# A nanobody interface with a KTSC domain

The starting design is a 121-residue nanobody (VHH) that lies across the strands of a KTSC domain-containing protein from Flavobacteriales and reaches an adjoining loop. Every complex here is predicted, and every effect on binding is computed from it rather than measured.

Target sequence: MEYKQEKLILNGRIKLITELTEFRMGLWIYGFGLSDAVTNEEIIPLISFFNLDKLEEVNDALKIRFRIYPDGSTYYDVVVNPFLRNFVHRYKQYHTNDFYKIFTGKEYQ

Starting nanobody: QVQLVESGGGLVQAGGSLRLSCAASGFTSGIRGMGWYRQAPGKQRELVAAIFILDIAFYADFVKGRFTISRGNAKNTVYLQMNSLSVEDTAVYYCATGVRNPGYSGGKLYWGQGTQVTVSS

The two are predicted to dock like this:
């Protein structure tokens, strides 16, 4: 069973894409991605096993907490600026194109 | 002592409406997702709707826009507004919290007692 939803955030300029995956009854994983709301250009790809735990808008940035499955034991915190296409994790700044690689060690296809 | 309490079920004529409520208590961590399942006699329990952070909601295909899940002012309360009911919606409706805690070890699905919805033709 697979469900997708979109929500406009940051004053309608950014699209939050979410996907609910139920691996078994009661085990829900809530994947997320970001895209430009007008051009639909991908900023962070929708990653079904990156469970969105919290999202807060602060000026032009997003404070995001997520977990990575199947482990699910560690919370990751980032601050994403989707307009500048960067994110900060553990006091280091990266380009959003590296989001998947930084957290998985693998290239996104 | 985790508890989920449903209310609002009953008998309604086809085409009618009902609003189900669920209150959750006893969680030491914040509840991130709540949902509704239903079970008709002789059938397996099936997901009806779920609501997550930012009030983003997901619906089963059979809902077809007839039901709306929403969160109350208290974050541990969820509602299911059911409109245009048909006989096929007759079931026991269960509130559930399905998002497990970190690590999944020791995680547990919690259910309410259920509330009966009966739709007469």
């Amino acid at each position: 069973m697979e469900y997708k939803q979109e929500k406009l955030i940051l004053n309608g300029r950014i699209k939050l894409i979410t996907e609910l995956t139920e691996f078994r009854m009661g085990l829900w994983i809530y994947g997320f991605g970001l895209s430009d709301a007008v051009t639909n250009e991908e900023i962070i790809p929708l990653i079904s096993f990156f469970n969105l735990d919290k999202l807060e808008e602060v000026n032009d940035a997003l404070k995001i907490r997520f977990r990575i499955y199947p482990d699910g034991s560690t919370y990751y915190d980032v601050v994403v600026n989707p307009f500048l296409r960067n994110f900060v994790h553990r006091y280091k700044q990266y380009h959003t194109n590296d989001f998947y690689k930084i957290f998985t060690g693998k290239e996104y296809q | 002592q985790v508890q989920l309490v449903e209310s609002g079920g009953g008998l309604v004529q086809a085409g009618g409406s009902l609003r189900l409520s669920c209150a959750a208590s006893g969680f030491t961590s914040g509840i991130r997702g709540m949902g509704w399942y239903r079970q008709a006699p002789g059938k397996q329990r099936e997901l009806v709707a779920a609501i997550f952070i930012l009030d983003i909601a997901f619906y089963a295909d059979f809902v077809k826009g007839r039901f709306t899940i929403s969160r109350g002012n208290a974050k541990n309360t969820v509602y299911l507004q059911m409109n245009s009911l048909s006989v096929e919606d007759t079931a026991v409706y269960y509130c559930a919290t399905g998002v497990r805690n970190p690590g999944y070890s020791g995680g547990k699905l919690y259910w309410g007692q259920g509330t009966q919805v009966t739709v007469s033709s």

Numbering runs sequentially along each chain, not by an antibody scheme, and residues belong to the binder unless labelled as the target's.

Framework residues Y37 and L47, together with A50 and V99, gather around target W28. In CDR2, F58 rests against target Y3, K4, Q5, E19, L20 and Y30, while F52, I53, L54 and I56 extend the packing. R32 in CDR1 forms a salt bridge with target D53, and CDR3 stretches between target G26 and Y75. Each variant is made from, and compared with, the best design so far, called the incumbent.

## CDR3 and CDR2 on the target surface

P102E replaces a CDR3 proline that leans on target Y75. The variant scores about level with the starting design, which remains the incumbent. Glutamate keeps the packing and adds a hydrogen bond to the tyrosine, a gain that may be offset by shedding water or losing proline's rigidity.

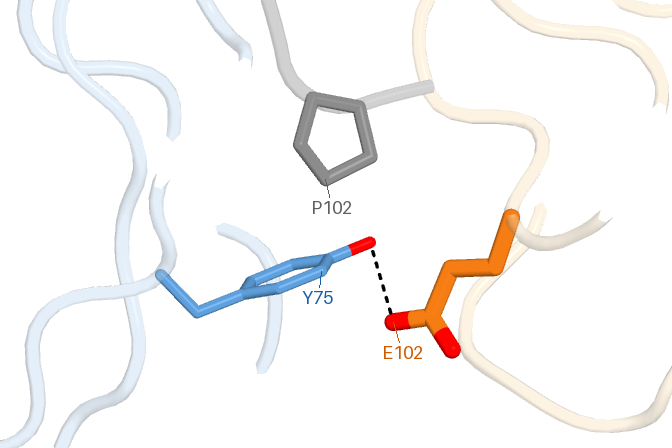
P102E beside target Y75, with the old side chain in gray, the new one in orange and the target's residue in blue. The close-ups each come from a single predicted structure, whose polar contacts are dashed; the text follows the consensus of the predictions, so the two can differ.

Y59I changes a CDR2 tyrosine that has no persistent contact with the target. It scores below the incumbent, and the complex cannot be modelled with confidence. The contacts do not explain this, though the tyrosine may support the strand that presents F58.

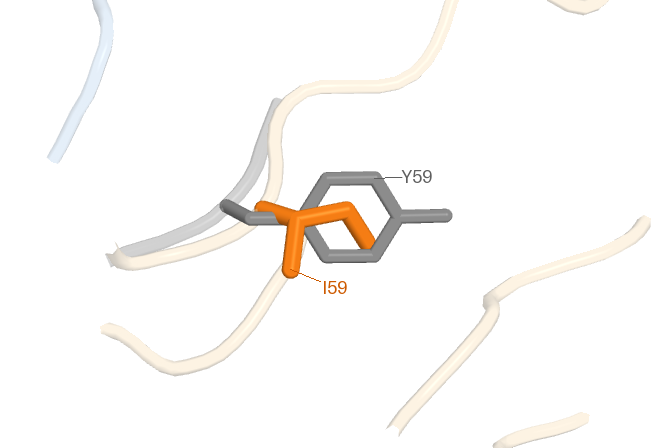
Y59I, with no target residue near enough to draw.

I53E puts an acid where a CDR2 isoleucine meets target L52 and K54. This variant also scores below the incumbent, without a reliable pose. Glutamate could in principle pair with the lysine, but the site probably suits nonpolar packing against the leucine and the lysine's hydrocarbon stem.

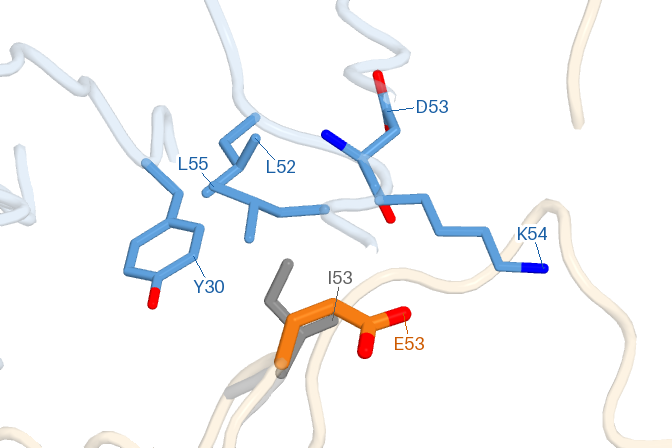
I53E among target Y30, L52, D53, K54 and L55.

I56W and Y104I arrive together. I56 in CDR2 fits against target Q5, K7 and Y30, while Y104 in CDR3 grazes target P70 and D71. The pair scores far below the incumbent and yields no dependable placement. Tryptophan may be too large for the isoleucine's space, but the two effects cannot be separated.

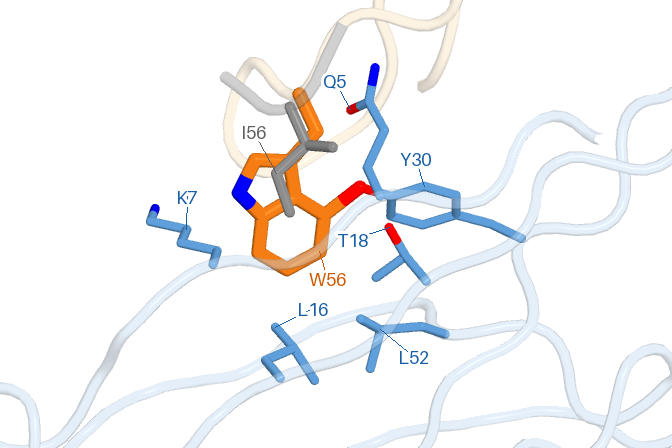
I56W with target Q5, K7, L16, T18, Y30 and L52.

## CDR3 along the target's strands and loop

R100T shortens a CDR3 arginine that lies against target L27 and hydrogen-bonds through its backbone to target R67. The variant scores above the incumbent and takes its place. Threonine only brushes target D53, R67, Y69 and Y75, and R32 loses its hydrogen bond to target Y75. Added contacts do not account for the gain, which may come from removing a long, positive side chain near target R67.

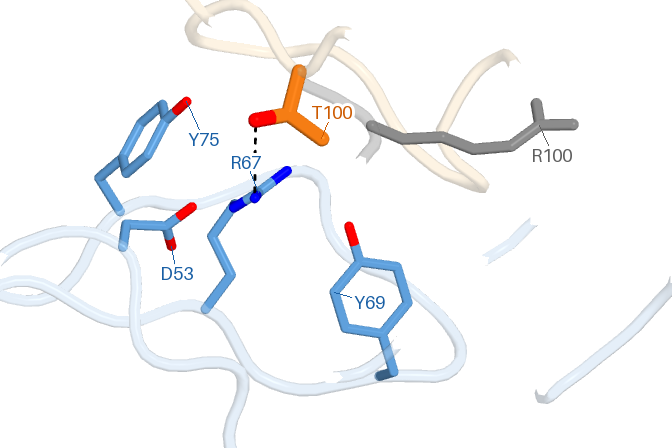
R100T near target D53, R67, Y69 and Y75.

G107L gives a side chain to a CDR3 glycine with no lasting target contact. It scores far above the incumbent and is carried forward with R100T. L107 packs against target W28, and their backbones share a hydrogen bond. Nearby, S105 now rests on target R67 and hydrogen-bonds to the backbone of target Y69 and P70. Leucine is less flexible than glycine, so it plausibly settles this whole stretch while also covering some of the tryptophan.

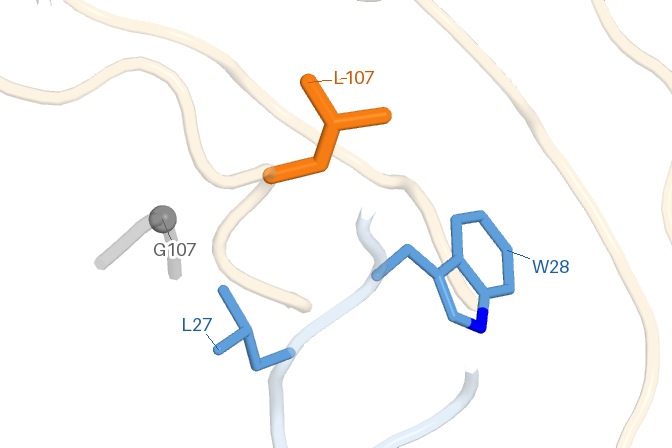
G107L next to target L27 and W28.

Y104L replaces a tyrosine that by now packs against target L27, Y69 and P70. The result is far below the incumbent. Leucine reaches only target P70, the R32 salt bridge disappears, and N101 loses its backbone hydrogen bond to target R67. Framework contacts gained at target M1, M25 and G26 do not compensate. A branched, wholly nonpolar residue here seems to alter how CDR3 sits.

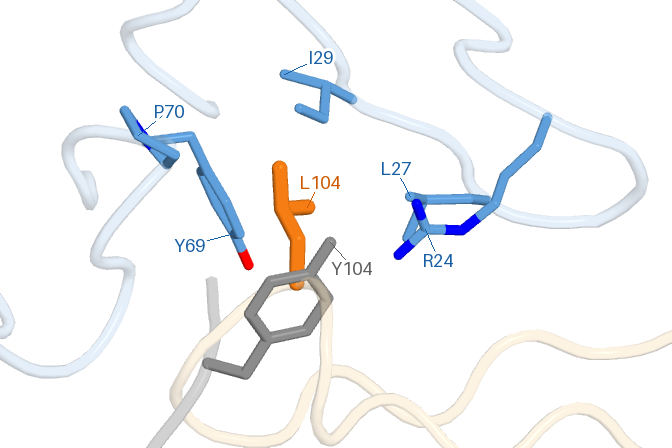
Y104L with target R24, L27, I29, Y69 and P70.

## CDR1 and CDR2 around target W28 and Y30

F52W enlarges a CDR2 ring seated on target L20, W28 and Y30, and G106L changes a CDR3 glycine that skims target L27, W28 and Y69. Together they score far below the incumbent. The nanobody shifts: W52 keeps target Y30 and hydrogen-bonds to the backbone of target L52, but leaves target L20 and W28, while L106 meets target Y69. Extra bulk at either position could force the move.

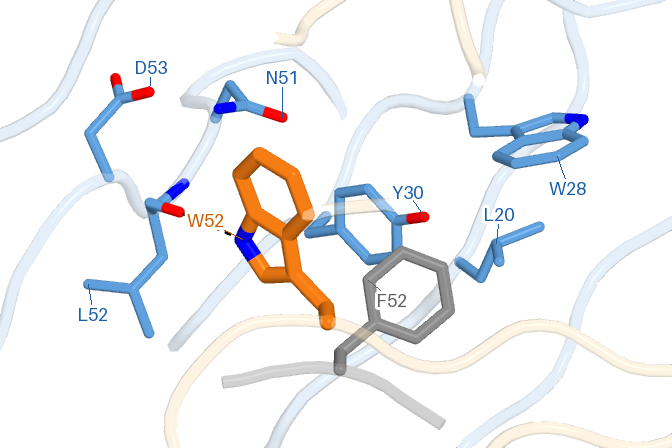
F52W among target L20, W28, Y30, N51, L52 and D53.

R32G is paired with F58L. R32 bridges to target D53, close to the like charge of target R67, and F58 covers target Y3, K4, Q5, T18, L20 and Y30. This variant scores far below the incumbent. Glycine makes no stable contact, and leucine retains only target Y3, Q5 and L20. Both the missing salt bridge and the smaller packing surface are plausible costs, in unknown proportion.

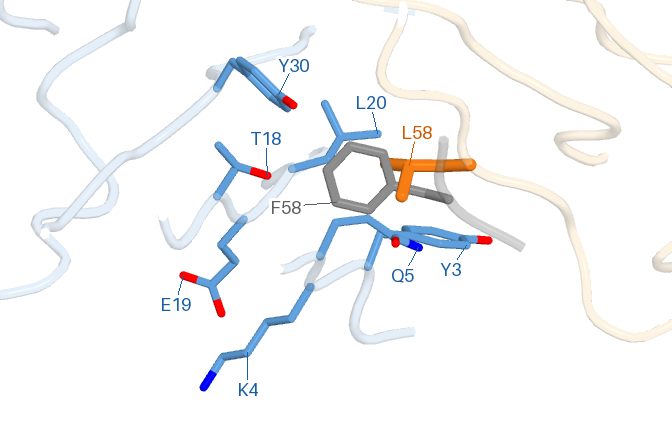
F58L against target Y3, K4, Q5, T18, E19, L20 and Y30.

G35D introduces aspartate at a CDR1 glycine in faint contact with target W28. It scores far below the incumbent, and no trustworthy pose emerges. There is probably little room beside the tryptophan, and burying a carboxylate without a partner is generally costly.

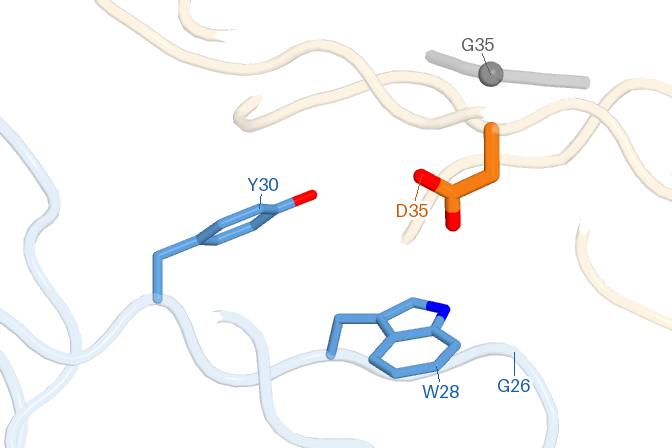
G35D near target G26, W28 and Y30.

## CDR3 between target G26 and R67

K108N exchanges a lysine that only lightly meets target G26 and L27. The variant scores below the incumbent. Asparagine has no regular target contact, and backbone hydrogen bonds vanish on either side, between L109 and target G26 and between S105 and target P70. The lysine may matter mainly for the shape of the loop.

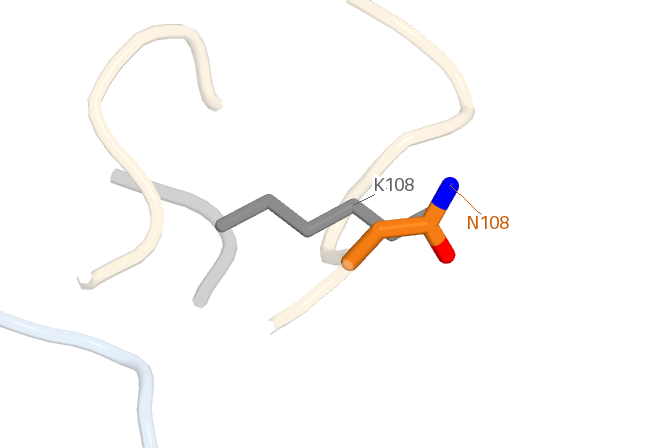
K108N, with no target residue within drawing range.

A57Y in CDR2 and N101D in CDR3 both alter residues that hydrogen-bond through their backbones, to target Q5 and R67 respectively. The combination scores far below the incumbent. Neither bond survives: Y57 just grazes target Q5, and D101 forms no salt bridge, only brushing target R67 and G72. Either side chain may displace the main chain, so neither can be blamed alone.

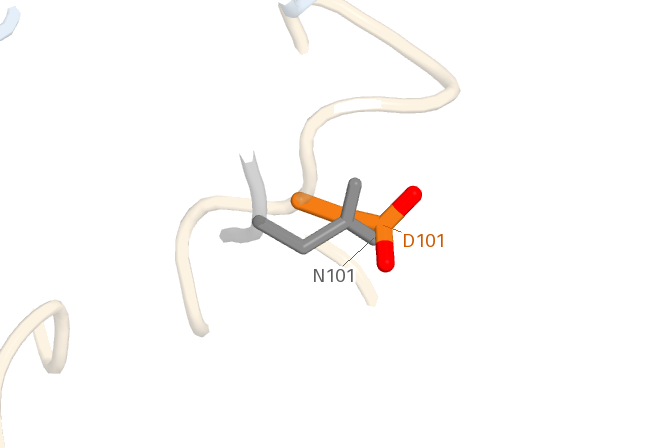
N101D, shown without target residues because none is close enough.

L109M replaces a leucine that packs against target G26 and W28 and shares a backbone hydrogen bond with that glycine. It scores far below the incumbent. Methionine preserves the packing but not the bond, and S105 loses contacts with target N51, R67 and P70. Leucine's particular shape appears to keep the CDR3 backbone aligned.

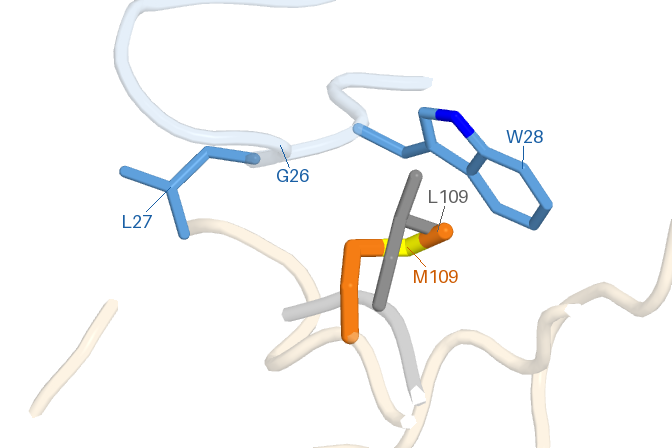
L109M beside target G26, L27 and W28.

T100M and Y104E change a threonine hydrogen-bonded to target R67 and the tyrosine lying on target L27, Y69 and P70. The variant scores above the incumbent, and both mutations are kept alongside G107L. M100 packs against target D53 and Y75, while E104 hydrogen-bonds to target R67 through its backbone. Methionine may supply reach without arginine's charge, and glutamate may suit the surroundings of target R67 better than leucine does, although no salt bridge appears. Neither mutation is tested alone, so the credit belongs to the pair.

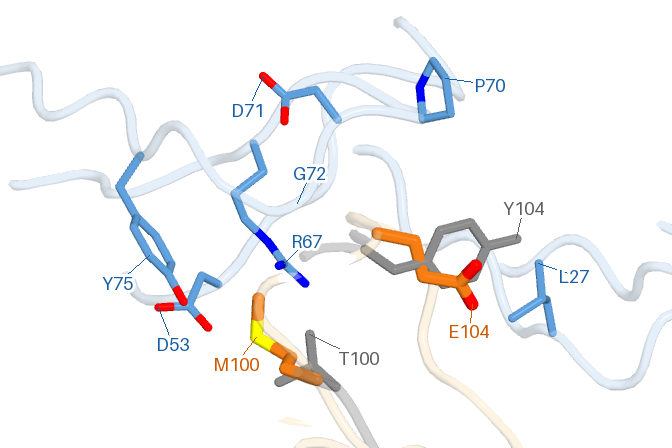
Y104E and T100M with target L27, D53, R67, P70, D71, G72 and Y75.

## The aromatic face and its borders

G33E adds an acid at a CDR1 glycine that just reaches target W28, and F52Y adds a hydroxyl to the ring on target L20, W28 and Y30. Their variant scores far below the incumbent, with its placement left uncertain. Both bring polar atoms and extra volume toward a largely nonpolar patch, and either could disrupt it.

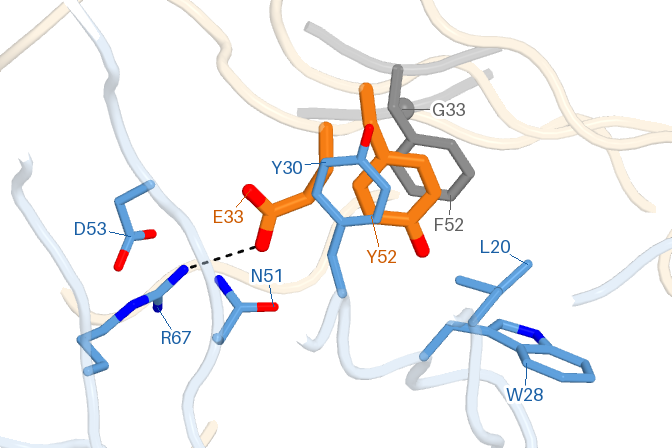
F52Y and G33E around target L20, W28, Y30, N51, D53 and R67.

L109I swaps in an isomer of the leucine that rests on target G26 and W28 and bonds to the glycine's backbone. It comes out far below the incumbent. Isoleucine packs only against target G26, without the hydrogen bond, and N101 and S105 lose their backbone bonds to target R67. As with methionine, hydrophobicity alone seems insufficient to hold the loop in position.

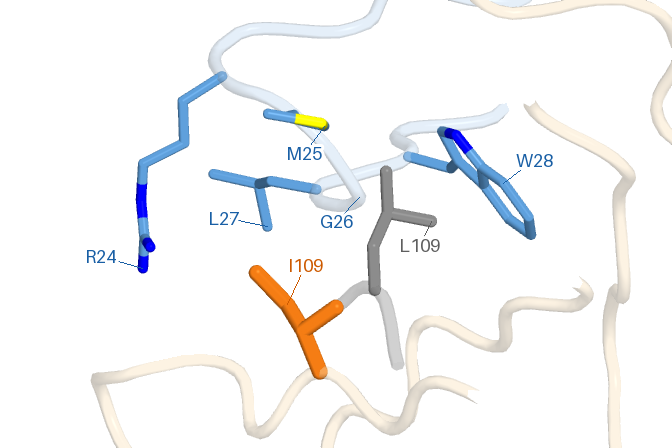
L109I alongside target R24, M25, G26, L27 and W28.

F58L and N101D are now combined. F58 spreads over target Y3 to Q5, T18 to L20, and Y30, while the backbone of N101 bonds to target R67. The pair scores far below the incumbent and gives no convincing pose. Each mutation has now fared poorly with two different partners, which suggests that phenylalanine and asparagine are preferred without isolating either effect.

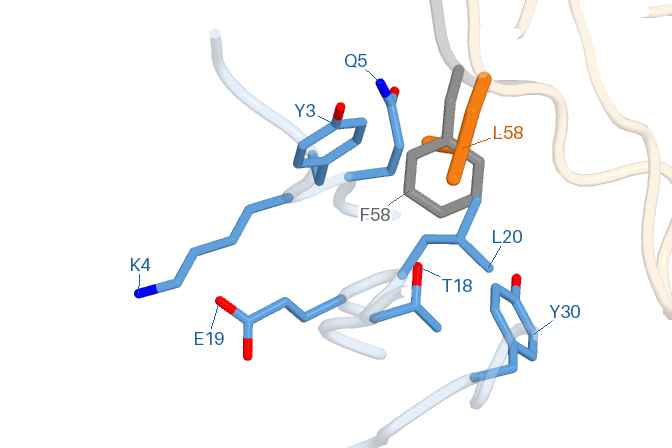
F58L with target Y3, K4, Q5, T18, E19, L20 and Y30.

A57L enlarges a CDR2 alanine that, in this incumbent, only skims target Q5. The variant scores far below it. Leucine makes the same glancing contact, but I53 leaves target K54 and S105 releases target R67, while L54 gains packing on target L55. The local contact explains little, so the larger residue may act by changing how the nanobody is seated.

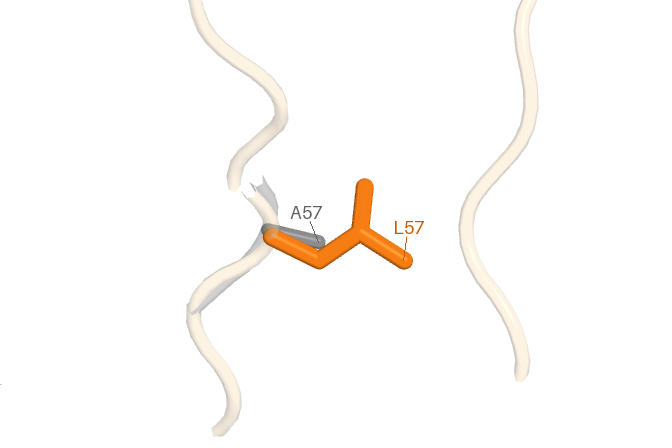
A57L, with no target residue close enough to show.

S105R replaces a serine that packs against target R67 and hydrogen-bonds with target R67, Y69 and P70, largely through backbone atoms. It scores about even with the incumbent and is not adopted. Arginine lies against target Y69 and P70, and new backbone hydrogen bonds link G103 to target G72 and G106 to target R67. The loop apparently trades one set of contacts for a comparable one.

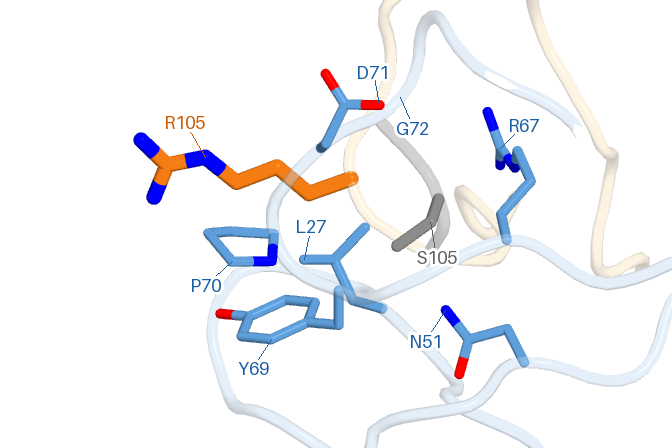
S105R among target L27, N51, R67, Y69, P70, D71 and G72.

## The whole interface

The best design carries R100M (by way of threonine), Y104E and G107L, all in CDR3. It scores far above the starting design, and its interface is predicted with confidence.

Final nanobody: QVQLVESGGGLVQAGGSLRLSCAASGFTSGIRGMGWYRQAPGKQRELVAAIFILDIAFYADFVKGRFTISRGNAKNTVYLQMNSLSVEDTAVYYCATGVMNPGESGLKLYWGQGTQVTVSS

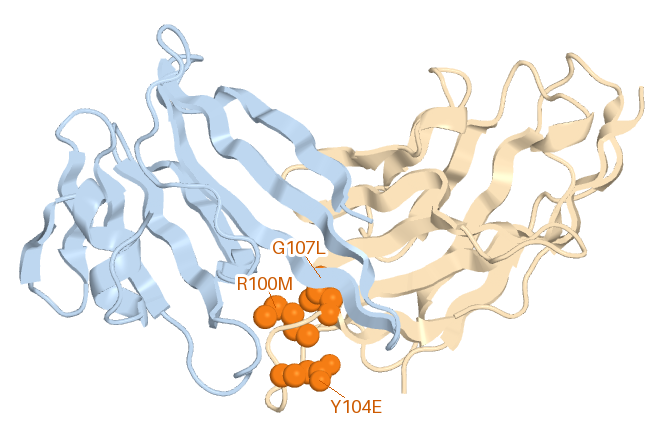
The final complex, with the target in pale blue, the binder in pale orange and side chains that differ from the start as orange spheres.

The predictions favor a binder that covers the target's strands with closely fitted, mostly nonpolar side chains. Y37, A50 and F52 surround target W28, F58 lays an aromatic ring across the patch bounded by target Y3, L20 and Y30, and I53 and I56 supply aliphatic packing nearby. R32 provides a positive partner for target D53. The case for R32, F52, I56 and F58 rests on modelled contacts and paired mutations, and that for Y37 and A50 on contacts alone.

In CDR3, predicted binding is best when side chains let the backbone hydrogen-bond to the target. Leucines at 107 and 109 pair with target W28 and G26, with lysine preferred over asparagine between them. N101, E104 and S105 turn their backbones toward target R67. Position 100 does better uncharged, best as methionine together with glutamate at 104, while 102 tolerates glutamate and 105 tolerates arginine.

The predictions disfavor acids at 35 and 53, bulk at 57, isoleucine at 59, leucine at 104, and even close substitutes for leucine at 109. Paired mutations also caution against enlarging 33, 52, 56 or 106. Residues with little direct contact deserve care too, since they may position the ones that carry the interface.